Minibinder design against GH14968 from Drosophila grimshawi

Target sequence: MTANGMKIMRCGHALCNACYSTCRLAQTTCPYCYVVVFQLTKVGDDCVICCEPMLKNTMTYMNCEHALHTACLSAYRRHGFRSCPLCQSPLGQN

Starting binder: NLLKKQKSILKKIFKNLTKGLSKKKYDYMSKVLKKLIKYIEESHEKTPHDEKELRKVFKKATKSFFDKIFKVIKQ

The predicted pose of the binder on its target:
């Protein structure tokens, strides 16, 4: 087991990377406390930067589980922003 | 409604992206936000049920906000 292989959800609970990936496909809630923590943005929602609907293959989920168009997120990061525009959660090393 | 939701999103983005800006830069962006809110409100009054037109207006306002904040960050 590795501490480096853990993801912390917005509720504060943690899952290993494999468990996180599996759980987020099955449900929107944390398995420990039932706060909604996965897929805060849905496929079909508008990207907040460009206001156009996102498709599954055009969107990227940030660590906070909000999503933007992949291209919009890239431009946002290139301008030096390091946190989600909706909740300020850090974007990570990307 | 679409207008209320879009105003809330712009205000949230403003709050998040202006953290840490100098007073001068913050005040400038605050004026930008107020003008953009007024623009989308006035556009909504003209065509309150034309969702396609409203989305174009929202896109234009959002792009203008991001163009301006991107400039301010570079300074």
């Amino acid at each position: 087991m590795t501490a480096n292989g853990m993801k912390i959800m917005r509720c504060g609970h943690a899952l290993c990377n494999a468990c996180y990936s599996t759980c987020r496909l099955a449900q929107t809630t944390c398995p420990y406390c039932y706060v909604v923590v996965f897929q805060l943005t849905k496929v079909g929602d508008d990207c907040v930067i460009c206001c156009e609907p996102m498709l599954k293959n055009t969107m990227t989920y940030m660590n906070c589980e909000h999503a933007l168009h992949t291209a919009c997120l890239s431009a946002y990061r290139r301008h030096g922003f390091r946190s989600c525009p909706l909740c300020q959660s850090p974007l990570g090393q990307n | 409604n679409l207008l209320k939701k879009q105003k809330s999103i712009l205000k949230k983005i403003f709050k998040n992206l202006t953290k840490g800006l100098s007073k001068k830069k913050y005040d400038y962006m605050s004026k930008v936000l107020k003008k953009l809110i007024k623009y989308i409100e006035e556009s909504h009054e003209k065509t309150p049920h034309d969702e396609k037109e409203l989305r174009k207006v929202f896109k234009k306002a959002t792009k203008s906000f991001f163009d301006k904040i991107f400039k301010v960050i570079k300074q």

All structures and binding outcomes here were computed, not measured in an experiment.

1. With L to H at position 17 and R to K at position 55, the binder ended up much weaker in the prediction. In the parent, L17 on helix 1 lay against the target's Y76, F81 and P85, while R55 on helix 3 formed a salt bridge with target D46. The mutant could not be placed reliably, and either mutation may have been responsible.

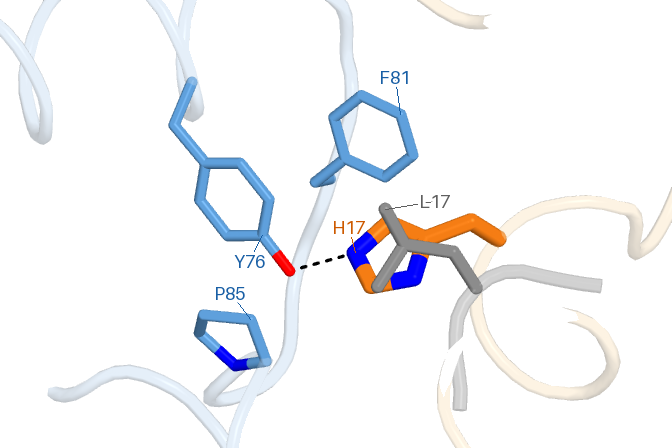
L to H at binder position 17 near target Y76, F81 and P85, with the old side chain gray, the new one orange and target residues blue. Here and below, any dashes link polar atoms that lie close in one sampled model; the discussion ignores those that don't recur across predictions.

2. R to N at position 55 weakened predicted binding. The mutant's placement was uncertain, but a short, neutral asparagine cannot replace the salt bridge to target D46, which probably explains the loss.

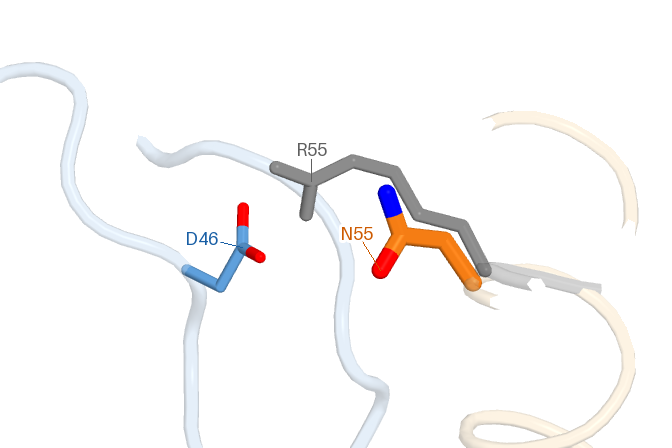
R to N at position 55 near target D46, with the mutant laid onto the parent's pose.

3. Predicted affinity after I to V at position 9 and K to W at position 63 stood above the parent's. V9, on helix 1, kept the contact with target V48. On helix 3, K63 had made no lasting contact, whereas tryptophan spread across target I49, A75 and H79. The binder's R55 also gained a hydrogen bond to the target's C51 backbone, while helix 1 lost a few contacts. Burying the large ring plausibly helped, though the mutations were not separated. Both were carried forward.

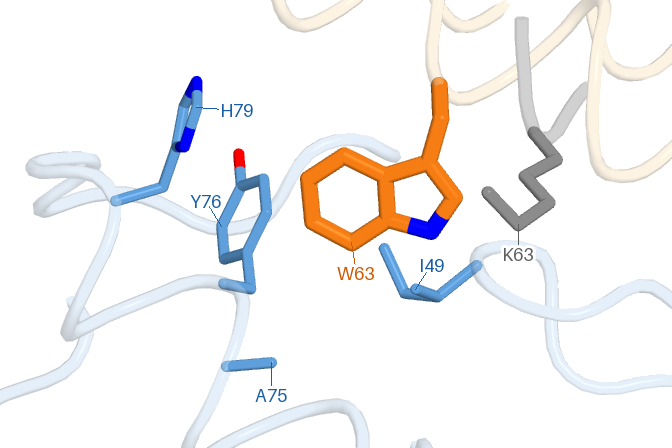
K to W at position 63, with target I49, A75, Y76 and H79.

4. Adding T to L at position 62 and F to Q at position 70, both on helix 3, made modelled binding much weaker. Leucine turned a glancing contact into packing against target I49. Glutamine gave up phenylalanine's packing against target H79 but hydrogen-bonded to the backbone of H79 and G80. Those bonds may have been poor compensation for a nonpolar ring beside target F81, although L62 could also have been at fault.

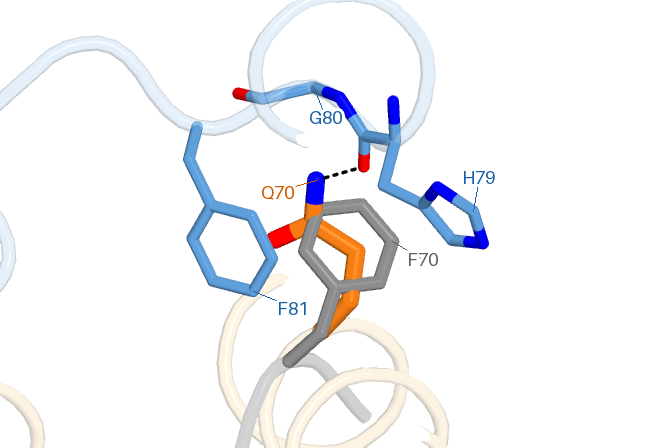
F to Q at position 70, with target H79, G80 and F81.

5. The mutant with L to Y at position 3 and F to L at position 70 was predicted to bind better. Position 3, on helix 1, made no consistent target contact either way. Leucine stayed against target H79 and F81 but no longer touched G80, and the binder's D67 lost a hydrogen bond to H79. These contacts do not explain the gain. This mutant became the parent.

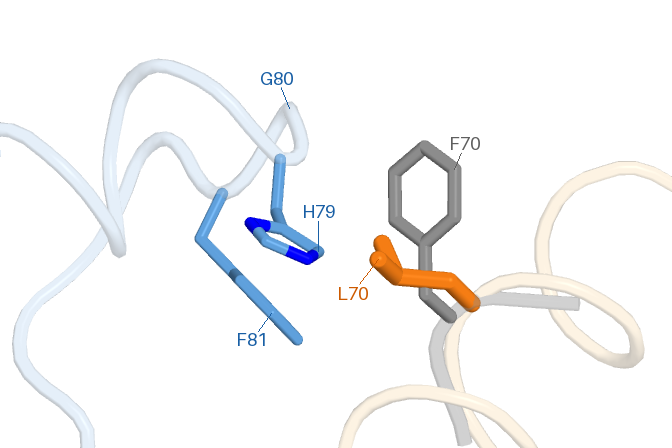
F to L at position 70, with target H79, G80 and F81.

6. Swapping W to Y at position 63 left predicted binding about level with the parent's. Tyrosine still touched target I49 but lacked tryptophan's hydrogen bond to that residue's backbone and its reach to A75 and H79. New contacts from binder I13, K19 and T62 may have made up the difference. W63 was retained.

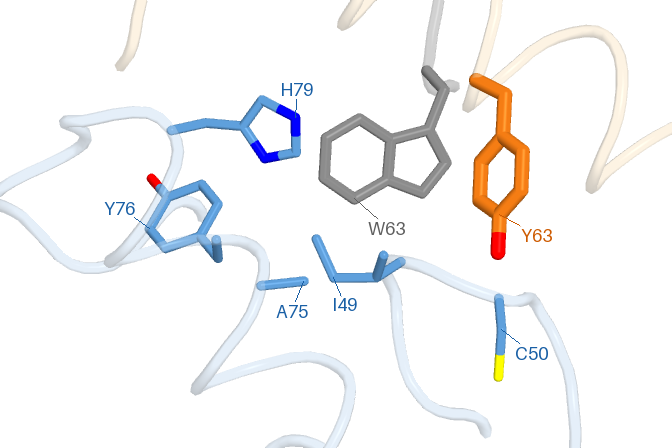
W to Y at position 63, with target I49, C50, A75, Y76 and H79.

7. R to K at position 55 sharply weakened modelled binding. Arginine had paired with target D46, hydrogen-bonded to the C51 backbone and rested against E52. Lysine only grazed target C50, C51 and E52. Since the charge was unchanged, the site apparently needed the reach and multiple hydrogen-bond donors of the guanidinium group.

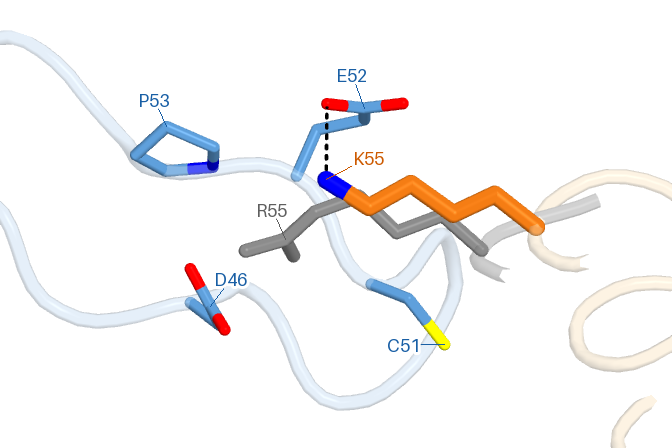
R to K at position 55, with target D46, C51, E52 and P53.

8. Computed affinity after F to D at position 66 and L to F at position 70 fell far below the parent's, and no dependable pose emerged. F66, on helix 3, had nestled among target I49, Y76 and F81, where burying a carboxylate would be costly. Aspartate was the likelier cause, since earlier parents had accommodated F70, but it was not tested alone.

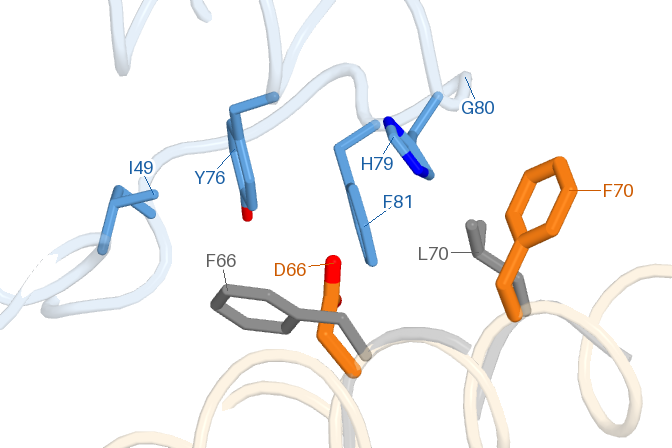
F to D at position 66 and L to F at position 70, laid onto the parent's pose, with target I49, Y76, H79, G80 and F81.

9. Introducing F to L at position 58 and L to W at position 70 lowered predicted affinity. L58, on helix 3, kept the contact with target C51. Tryptophan retained target H79 and F81, adding G80 and a hydrogen bond to the H79 backbone. Helix 1 gained contacts too, although binder N16 left target C87. A more extensive set of contacts thus did not mean a better design, and the cause remained unclear.

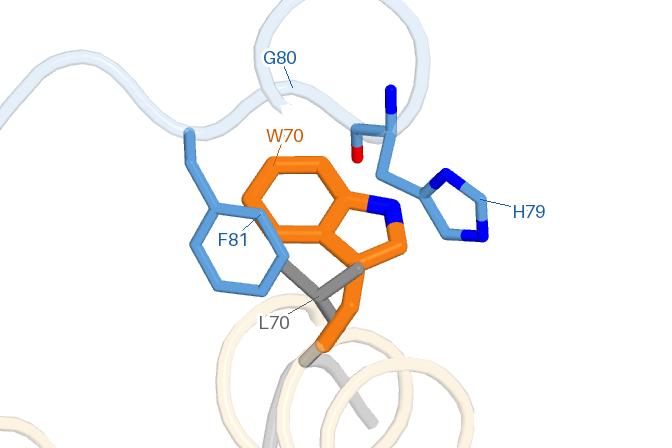
L to W at position 70, with target H79, G80 and F81.

10. The mutant with L to P at position 17 was predicted to bind far worse. Leucine had only brushed target Y76 and F81 in this parent, and proline lost even that. Next door, binder N16 lost its hydrogen bonds to target P85 and Q88 and its contact with C87. Proline, which lacks a backbone NH, probably distorted the end of helix 1 and displaced its neighbour.

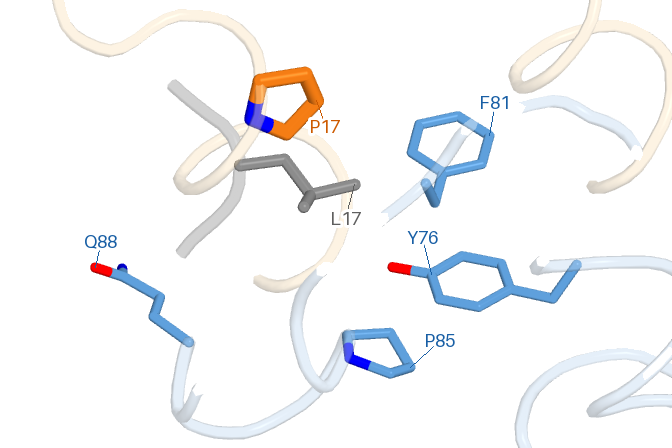
L to P at position 17, with target Y76, F81, P85 and Q88.

11. With R to A at position 55 and K to E at position 59, the binder came out much weaker in the model, with no trustworthy placement. Alanine removed the group that engaged target D46 and C51. K59 had lain against target C50, and glutamate there would bring negative charge near target E52. Losing arginine may have been enough by itself.

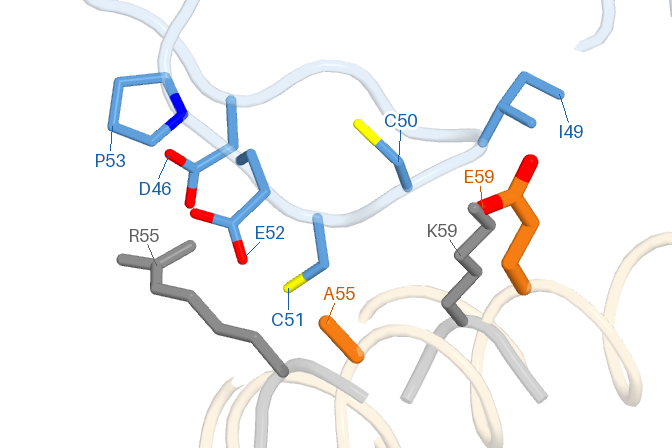
R to A at position 55 and K to E at position 59, with target D46, I49, C50, C51, E52 and P53.

12. R to D at position 55 greatly weakened predicted binding and left the pose unresolved. Besides losing arginine's salt bridge and hydrogen bond, aspartate would be expected to repel the target's acidic D46 and E52.

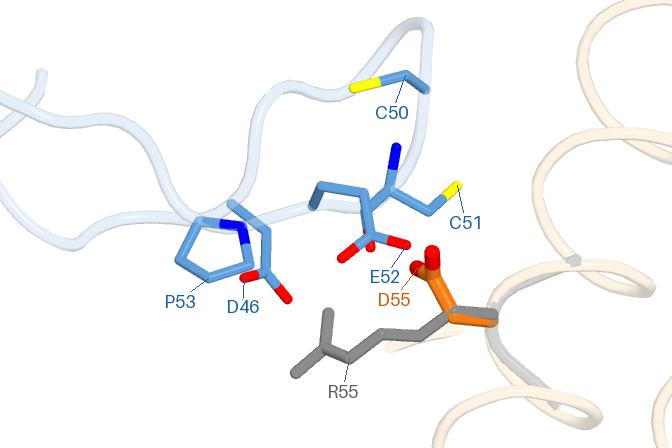
R to D at position 55, laid onto the parent's pose, with target D46, C50, C51, E52 and P53.

13. Modelled affinity after K to R at position 12 and R to N at position 55 stood far below the parent's. K12, on helix 1, had rested against target L86, but the mutant's pose was too uncertain to show what arginine did there. N55 had already been unfavorable alone in the starting binder, so losing the bridge to target D46 was the simpler explanation.

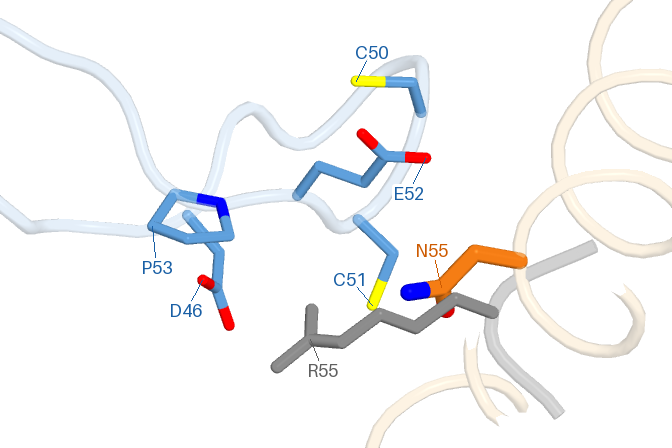
R to N at position 55, with target D46, C50, C51, E52 and P53.

14. Changing N to D at position 16 made predicted binding much weaker. Asparagine, near the end of helix 1, had hydrogen-bonded to the backbone of target P85 and L86. Aspartate still lay along that loop and kept the main-chain bond to target Q88, but both side-chain bonds vanished. It has nearly the same shape yet cannot donate to backbone carbonyls, which probably mattered most.

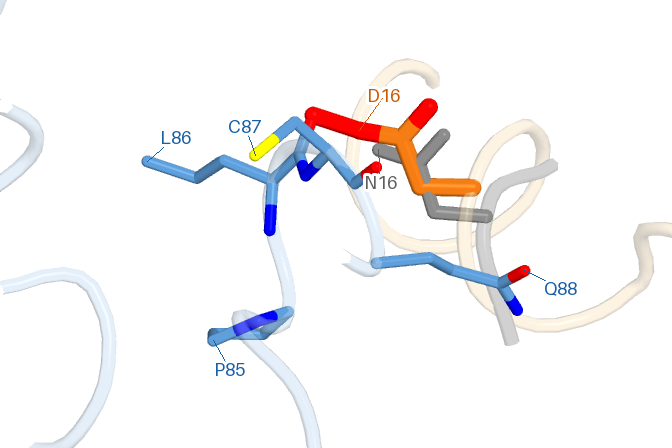
N to D at position 16, with target P85, L86, C87 and Q88.

15. The mutant with K to Y at position 5 and N to I at position 16 was predicted to bind far worse. On helix 1, tyrosine replaced a salt bridge to target D46 with simple packing. Isoleucine touched the target loop from P85 to Q88 but made none of asparagine's hydrogen bonds. This again suggested that position 16 needed a donor, though either loss could have contributed.

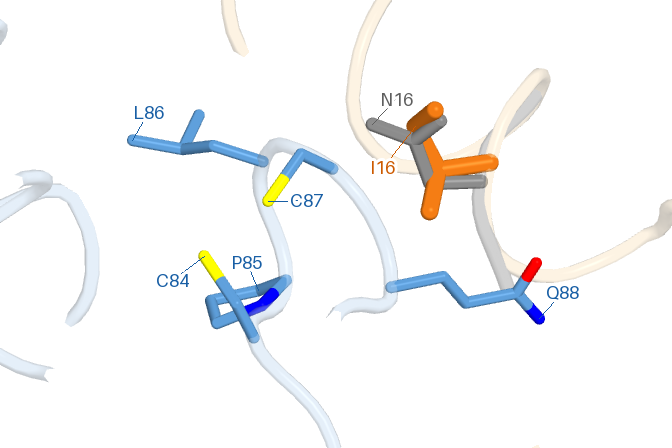
N to I at position 16, with target C84, P85, L86, C87 and Q88.

16. Swapping L to M at position 17 gave a stronger predicted binder. Where leucine had only skimmed target Y76 and F81, methionine settled against both and reached P85. Its longer, flexible side chain probably filled this nonpolar patch better while remaining compatible with a helix. Binder D67 regained its hydrogen bond to target H79, while N16 lost its main-chain bond to Q88. The mutation was kept.

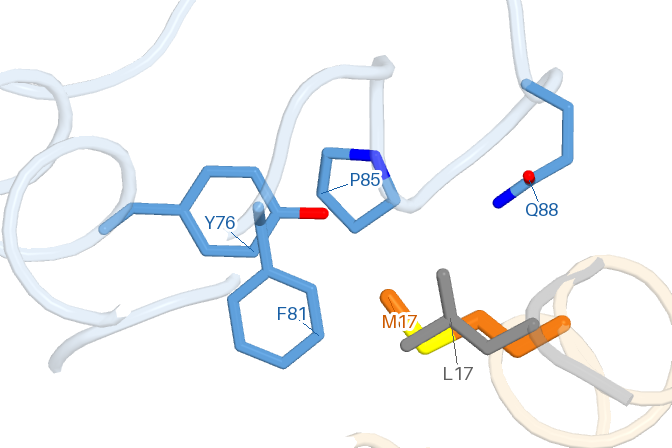
L to M at position 17, with target Y76, F81, P85 and Q88.

That mutant, carrying Y3, V9, M17, W63 and L70, was the best overall. It had a confidently modelled interface and was predicted to bind far better than the starting binder.

Final binder: NLYKKQKSVLKKIFKNMTKGLSKKKYDYMSKVLKKLIKYIEESHEKTPHDEKELRKVFKKATWSFFDKILKVIKQ

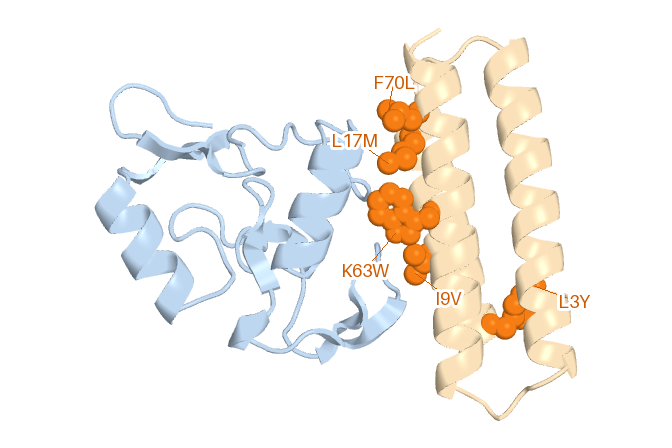
The final complex, with the target pale blue, the binder pale orange and side chains that differ from the start as orange spheres.

For this target, the predictions favor arginine at binder position 55, engaging target D46 and the C51 backbone, with binder K5 also pairing with D46. They favor asparagine at position 16, against the target's P85 to Q88 loop, probably as a hydrogen-bond donor, although the final model showed only packing there.

The rest of the favored interface was largely nonpolar: methionine at position 17 against target Y76, F81 and P85, phenylalanine at 66 against I49, Y76 and F81, and tryptophan or tyrosine at 63 against I49. Valine at 9 beside target V48, phenylalanine at 58 beside C51 and leucine at 70 beside H79 and F81 completed it, though none was tested alone.

The predictions argue against replacing R55, even with lysine, against aspartate at 16 and against proline at 17. Less certainly, since they came with other mutations, they disfavor isoleucine at 16, aspartate at 66, and glutamine or tryptophan at 70.